The starting design was a helical minibinder of 77 residues, modelled with its first, third and fourth helices against a largely helical surface of the flagellar basal-body rod protein FlgC from Pseudomonadota.

Target sequence: MSNSLFSIIGSALNAQDQRMSAISSNLANASSVAAPGQQPYRAHELVFQAQPVVGDASGGGSDGTADDASLGVQVVGTVQSNAPPTRKYDPGSPYADSSGYVTSSNVSPVEEMVNMIDSSNSYSASVAMLQQAGRIDQQMISSFQVA

Starting binder sequence: SSAILYDIVDFLEDVDGIESKEELEDIRKKVAREYSPDIAEIAFQVIERLKEMDLNTIKPVARHLAGILKQVIADNQ

The predicted pose of the binder on its target:
Amino acid sequence: MSNSLFSIIGSALNAQDQRMSAISSNLANASSVAAPGQQPYRAHELVFQAQPVVGDASGGGSDGTADDASLGVQVVGTVQSNAPPTRKYDPGSPYADSSGYVTSSNVSPVEEMVNMIDSSNSYSASVAMLQQAGRIDQQMISSFQVA
Amino acid sequence: SSAILYDIVDFLEDVDGIESKEELEDIRKKVAREYSPDIAEIAFQVIERLKEMDLNTIKPVARHLAGILKQVIADNQ
């Protein structure tokens, strides 16, 4: 059994969990409005980095066949989106400026939801790979019991 | 803001309950009738993305997303 396979799958699951958590926070704050003189909420975007997997993982060997499935991934940071915030006409709001506008976040709820669907699909694929790896382990354990 | 998440969860739970992809259109009609235009636009785009998937992918994805959003709601109370 390869410990590197479990580590690769685990890092992917963790990265997708963190991505979906950031998306969820963006959605929760998408409609927030800034008080006058305050900065509006800005969408958080995760920065990902490939990482070598400890153990049996091989780097670029003579075969040169490494691909995304052979490397782990980790979240190395969060940045704020530079997209411009939304302005809405709401003159009855206590947060409205002298022109009657409020400043809201720069979150696109549609884009965030689509991204969350894609992350969830990737998460499900990683879970399926983990289940397959577990079946391989059971087959190996059964072989040892016979021996 | 939590009200928006509750409506999205309700929508996703309806998606989790479908038994065929054709039922996504029934959900689209319900959304157009029962939710605000902002929430309806989100749901319409989600439906279009989900139509690209098989039913066996659609339902677990909807269930997973609803679970995540329920946790966000719980954490913000």

All structures and binding changes described here were predicted computationally, and none was observed in an experiment.

In binder helix 1, Leu5 rested on target Ala28 and Ile8 on Met113. Helix 3 laid Ile42, Gln45, Val46 and Arg49 along target Pro109, Val110, Met113 and Ile117, with a salt bridge from Arg49 to target Asp118. In helix 4, Val61, Leu65 and Leu69 together covered target Met116, Ile117, Ser120 and Asn121, while His64, Ile68 and Val72 extended the interface to target Met20, Ser24 and Tyr123. Each variant was made from, and compared with, the best design up to that point, called the template.

The I68L mutation in helix 4 was expected to hurt binding. Ile68 had leaned on target Met20, whereas the leucine variant could not be placed reliably on the target. Since the two side chains are equal in size and similarly hydrophobic, the position of the branch may have mattered.

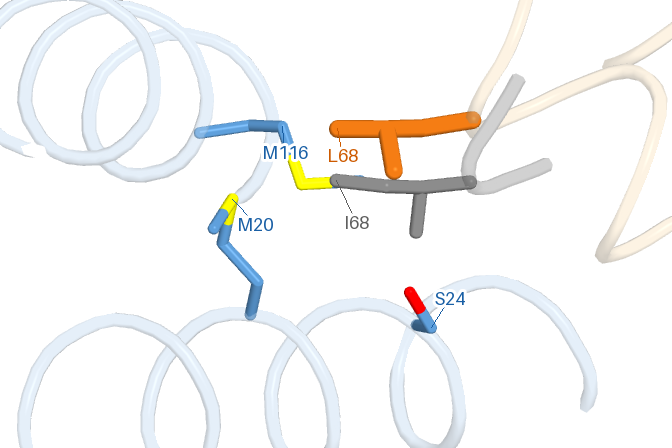
Close-up of I68L, with the old side chain in gray, the new one in orange, and target Met20, Ser24 and Met116 in blue. The close-ups each come from a single predicted structure, whose polar contacts are dashed; the description keeps to bonds found in a majority of the models.

S2T, in the binder's N-terminal loop, was expected to make little difference. Neither serine nor threonine touched the target consistently, so the added methyl group presumably had nothing to engage. The starting design remained the template.

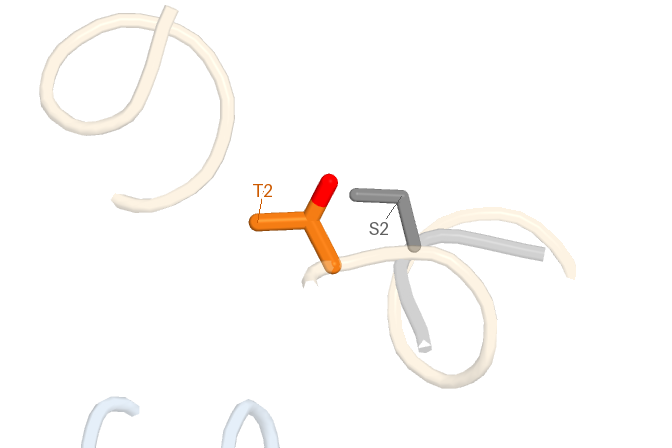
Close-up of S2T, with no target residue near enough to be drawn.

The loop mutation M53T was predicted to hurt. Met53 had only grazed target Ile117 and Asn121, yet with threonine the binding mode became uncertain. A short polar side chain may have covered this edge less well, although such light contacts did not fully explain the result.

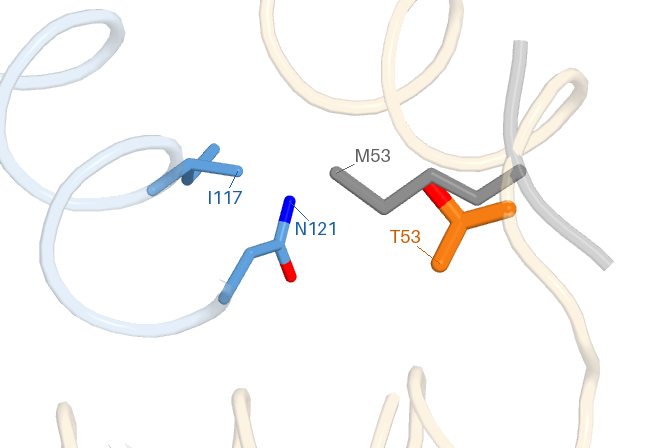
Close-up of M53T with target Ile117 and Asn121.

In helix 3, Q45H was expected to help greatly. Histidine lay against target Val110, as glutamine had. Elsewhere, binder Arg49 gained a contact with target Val114, and binder Leu65 lost one with Ser120. A small adjustment of the interface was possible, but these changes did not clearly account for so large a gain. This variant became the template.

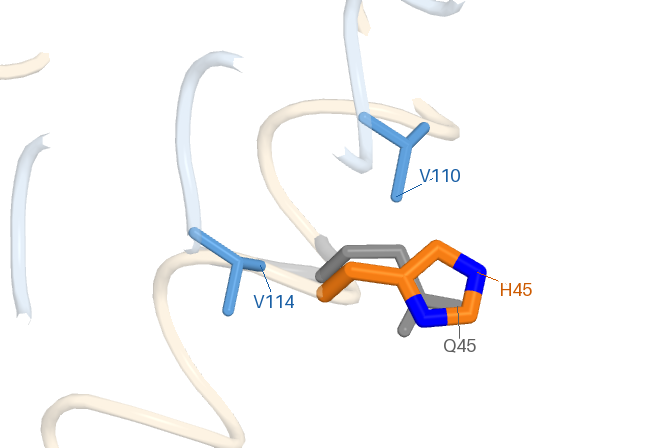
Close-up of Q45H with target Val110 and Val114.

L5A, in helix 1, was expected to hurt severely. In the template, Leu5 covered target Leu27 and Ala28, and with alanine no dependable complex emerged. A lone methyl group probably could not reach far enough to hold helix 1 on this nonpolar patch.

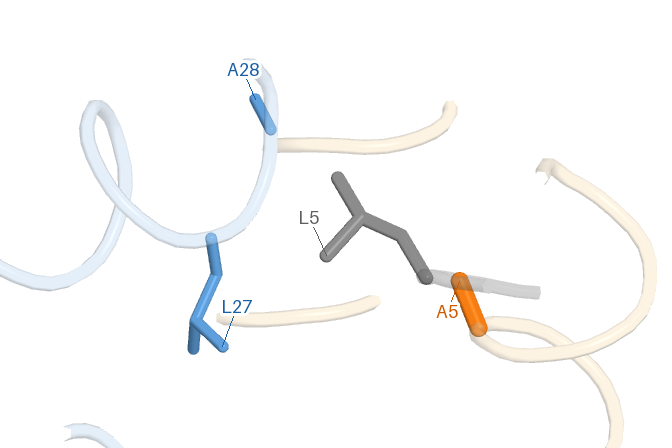
Close-up of L5A with target Leu27 and Ala28.

The prediction for V46W, in helix 3, was that it would hurt badly. Val46 had fitted against target Met113 and Ile117 in the middle of the interface, but the tryptophan variant had no well-defined position on the target. The indole ring was probably too large for a space that suited valine.

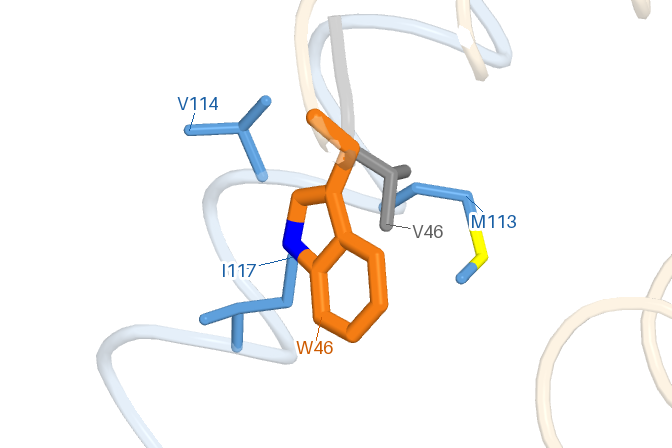
Close-up of V46W, laid onto the template's pose, with target Met113, Val114 and Ile117.

V61E, in helix 4, was expected to hurt. Valine's packing against target Ile117 and Asn121 gave way to a hydrogen bond from glutamate to target Ser120. Binder Ile68 picked up target Met116, but binder Arg49, Leu50 and His64 lost their packing on Val114, Ile117 and Ser120, respectively. The hydrogen bond apparently did not repay the lost packing and the cost of drawing a carboxylate out of water.

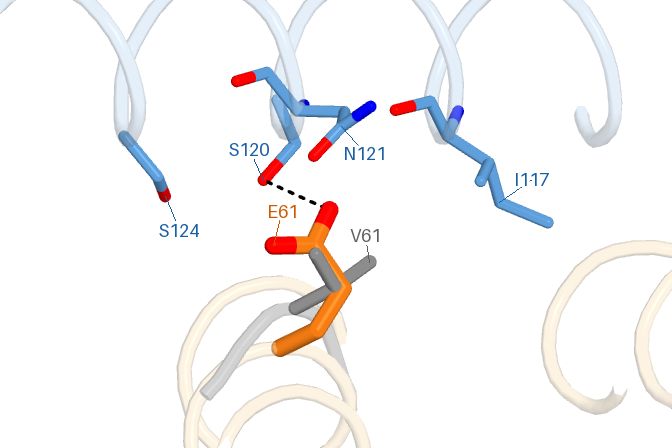
Close-up of V61E with target Ile117, Ser120, Asn121 and Ser124.

One turn along helix 4, L65K was predicted to hurt greatly. Leu65 had sat on target Met116 and Ile117, and the lysine variant yielded no trustworthy arrangement of the two chains. These hydrophobic residues offer nothing to pair with a buried positive charge, which was the likely difficulty.

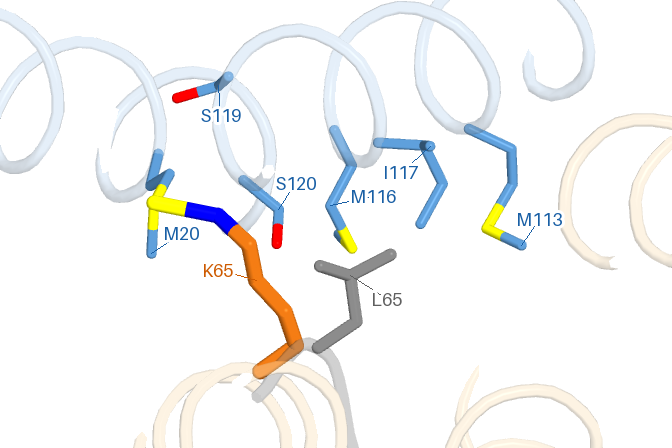
Close-up of L65K with nearby target residues, including Met113, Met116, Ile117 and Ser120.

At the same position, L65E was also expected to hurt severely. In place of leucine's contacts with target Met116 and Ile117, there was again no reliable binding mode. The similar result with the opposite charge suggested that this site disfavored charge of either sign.

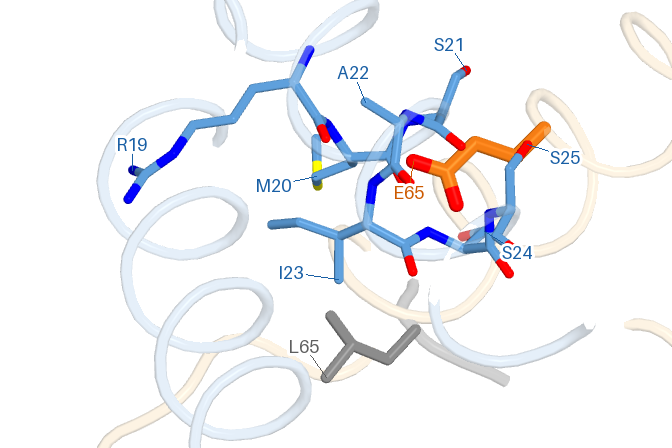
Close-up of L65E, laid onto the template's pose, with target residues Arg19 through Ser25.

H64T, also in helix 4, was expected to hurt a great deal. His64 had nestled against target Met20, Ser120 and Tyr123 and formed a hydrogen bond to Ser120. With threonine, the binder's placement was unresolved. Threonine can also form hydrogen bonds, but it probably lacked the reach and broad ring surface that let histidine serve both roles.

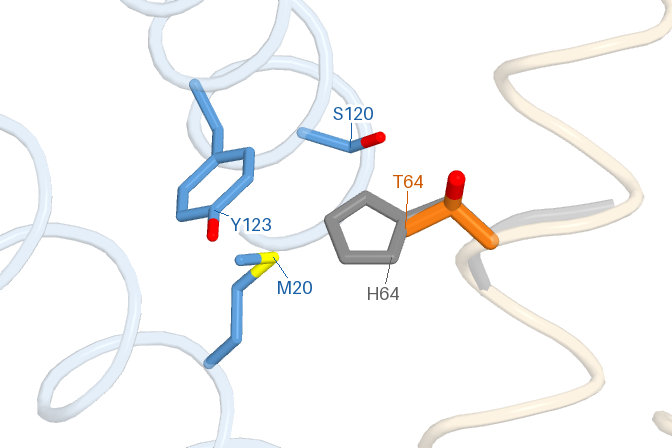
Close-up of H64T with target Met20, Ser120 and Tyr123.

The M53W loop variant was predicted to hurt binding. Met53 touched target Asn121 in this template, and tryptophan reached both Asn121 and Ile117. Binder Leu65 regained target Ser120, but binder Arg49 lost Val114 and Ile117, and binder Leu50 also came away from Ile117. The large ring seemed to win its contact at its neighbors' expense.

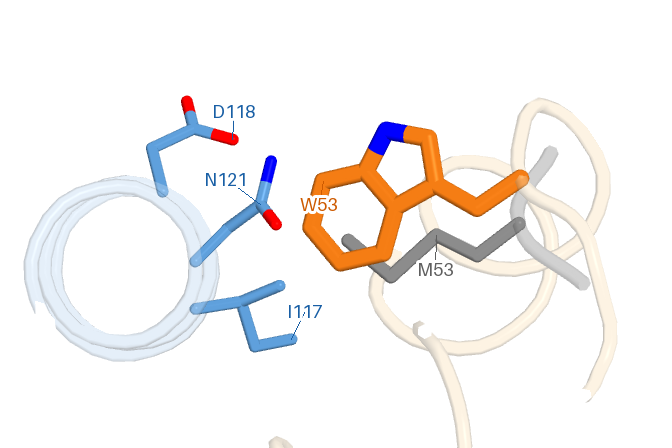
Close-up of M53W with target Ile117, Asp118 and Asn121.

In helix 1, L12Y was expected to hurt severely. Leu12 had made only glancing contact with target Met113, yet the tyrosine variant could not be positioned with confidence. That contact alone did not explain the effect, and the larger, more polar ring may have disturbed packing among the binder's own helices.

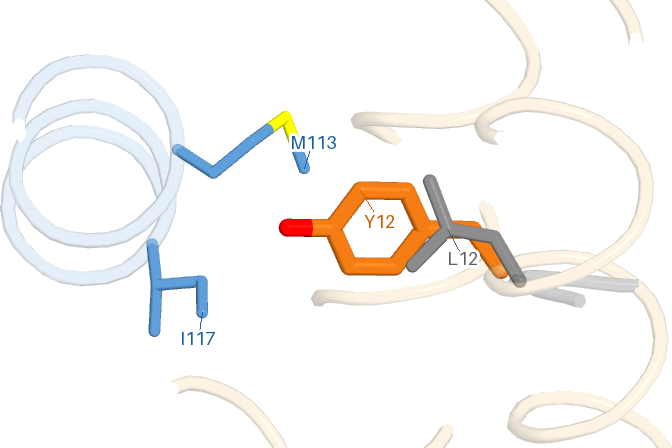
Close-up of L12Y, laid onto the template's pose, with target Met113 and Ile117.

I4W, near the start of helix 1, was expected to help. Where isoleucine had merely brushed target Leu27, tryptophan lay against both Leu27 and Pro109. A backbone hydrogen bond appeared between binder Ser1 and target Ser31, and binder Ile68 met target Met116, although binder His64 lost Tyr123. The indole plausibly filled open space at the rim, bridging two target segments. The mutation was kept, making I4W/Q45H the template.

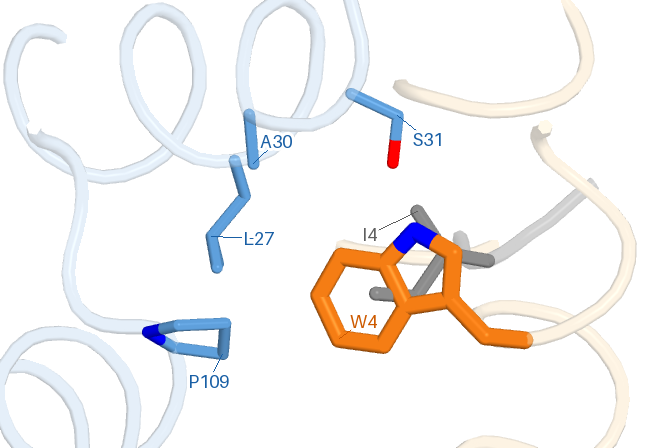
Close-up of I4W with target Leu27, Ala30, Ser31 and Pro109.

The helix 3 mutation L50V was predicted to hurt. Valine still reached target Ile117, as leucine had, but binder Met53 lost its own contact with that residue, and the hydrogen bond from binder Ser1 to target Ser31 disappeared. The shorter side chain may have given less support to the surrounding packing.

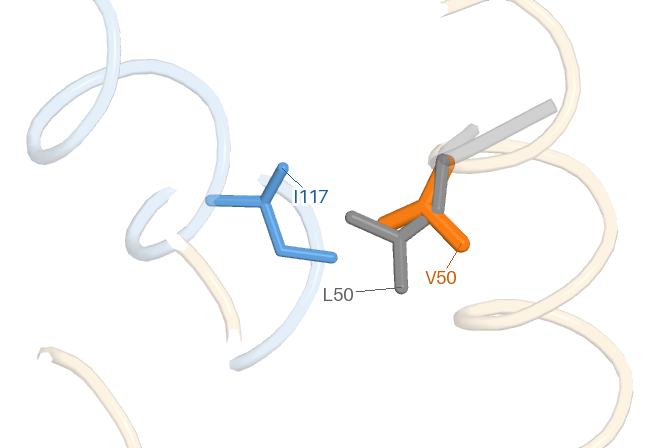
Close-up of L50V with target Ile117.

L65R, in helix 4, was expected to hurt greatly. Leucine had still covered target Met116 and Ile117, whereas arginine left the complex poorly defined. As with lysine and glutamate, the probable cause was a charged group forced against a hydrophobic surface.

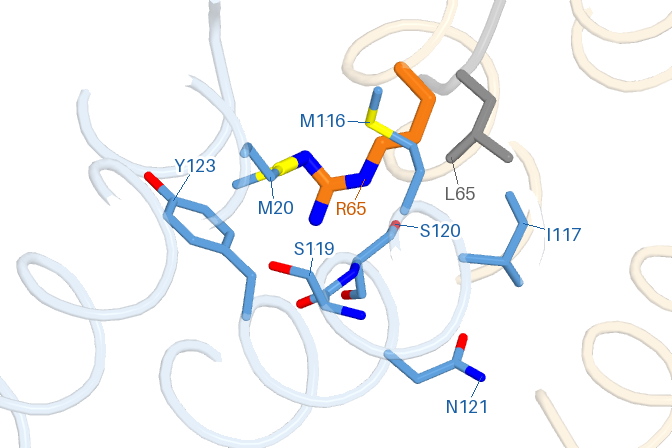
Close-up of L65R with nearby target residues, including Met20, Met116, Ile117 and Ser120.

L65V, at the same site, was expected to help. Valine preserved the contacts with target Met116 and Ile117, while binder Ile42 gained packing on target Val110 and binder Arg49 on Asp118. Binder Arg49 and Met53 both left target Ile117, and binder Ser1 lost its hydrogen bond to Ser31. A smaller side chain that stayed nonpolar may have let the helices settle more favorably. I4W/Q45H/L65V became the template.

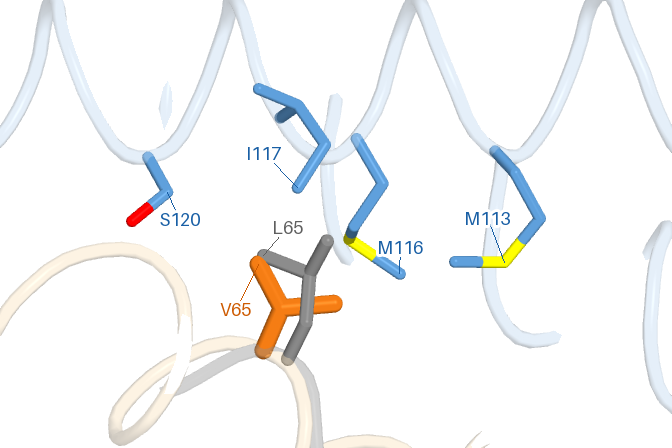
Close-up of L65V with target Met113, Met116, Ile117 and Ser120.

In helix 3, H45K was expected neither to help nor to hurt appreciably. Lysine took over histidine's contact with target Val110, presumably through its methylene groups, while binder Val46 lost contact with target Met113. His45 was retained.

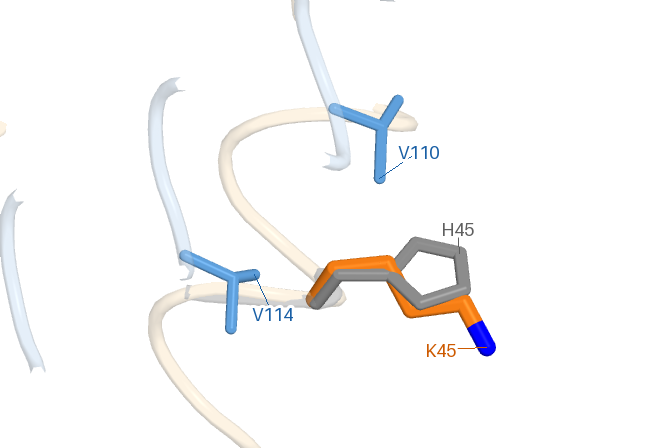
Close-up of H45K with target Val110 and Val114.

Little change was likewise expected from H45E. Glutamate also rested on target Val110, no other contacts shifted, and the template stayed as it was. Tolerance of both charges suggested that the side-chain tip remained exposed to water. It also argued against a need for the histidine ring, leaving the earlier advantage over glutamine unexplained.

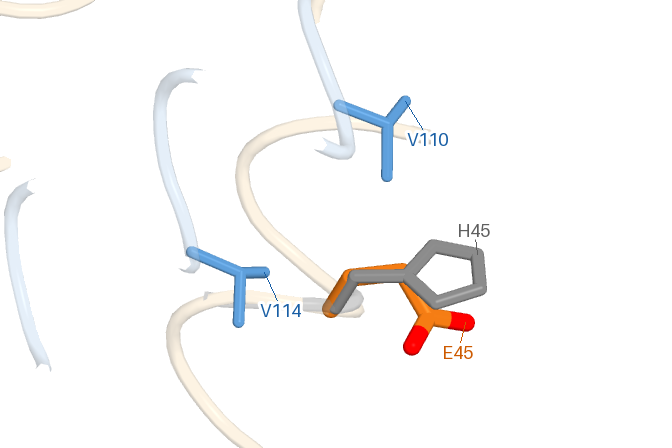
Close-up of H45E with target Val110 and Val114.

K21V, in helix 2, was predicted to leave binding about the same. Neither side chain made lasting contact with the target. Binder His64 regained its contact with target Tyr123 without an evident benefit, and the mutation was not carried forward.

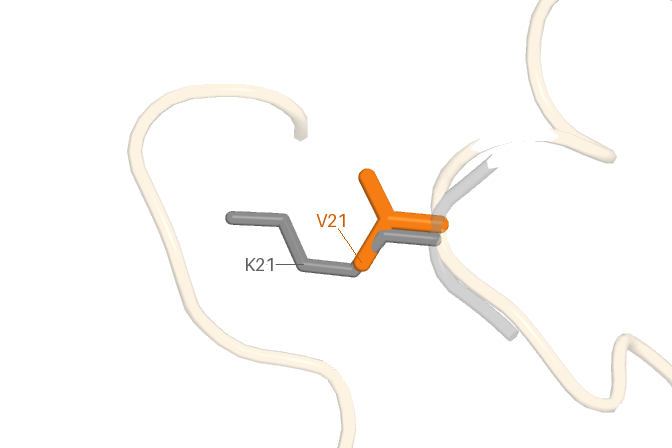
Close-up of K21V, with no target residue near enough to be drawn.

The best design overall was I4W/Q45H/L65V, whose mutations together were expected to help binding greatly relative to the starting design. Its interface was modelled with confidence.

Final binder sequence: SSAWLYDIVDFLEDVDGIESKEELEDIRKKVAREYSPDIAEIAFHVIERLKEMDLNTIKPVARHVAGILKQVIADNQ

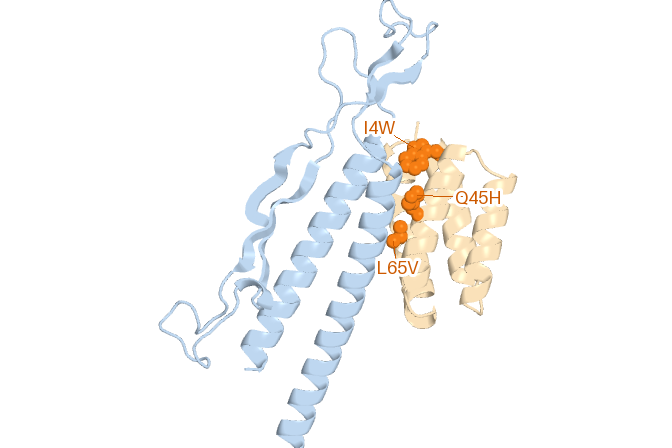
The whole final complex, with the target in pale blue, the binder in pale orange, and the side chains changed by I4W/Q45H/L65V as orange spheres.

Taken together, the predictions favored a closely fitted aliphatic surface over target Met113, Met116 and Ile117, supplied by binder Ile8, Ile42, Val46, Leu50, Val61, Val65, Ile68 and Leu69. Size and shape mattered at the sites tested: valine was preferred to leucine at position 65, leucine to valine at 50, and isoleucine to leucine at 68. At the rim, they favored substantial hydrophobic side chains, with binder Trp4 spanning target Leu27 and Pro109 and leucine retained at position 5.

Around this core, the favored design kept the packing and hydrogen bond of binder His64 at target Ser120, along with the salt bridge from binder Arg49 to target Asp118, which no mutation tested directly. Binder position 45, over target Val110, did better with histidine than with glutamine and accepted lysine or glutamate in the later template. Methionine was preferred at 53 to both threonine and tryptophan.

The predictions argued against charge at binder position 65, glutamate at 61, large aromatic rings at 12 or 46, and shortened side chains at 5 or 64. The mutations tried away from the interface, at positions 2 and 21, offered no expected benefit.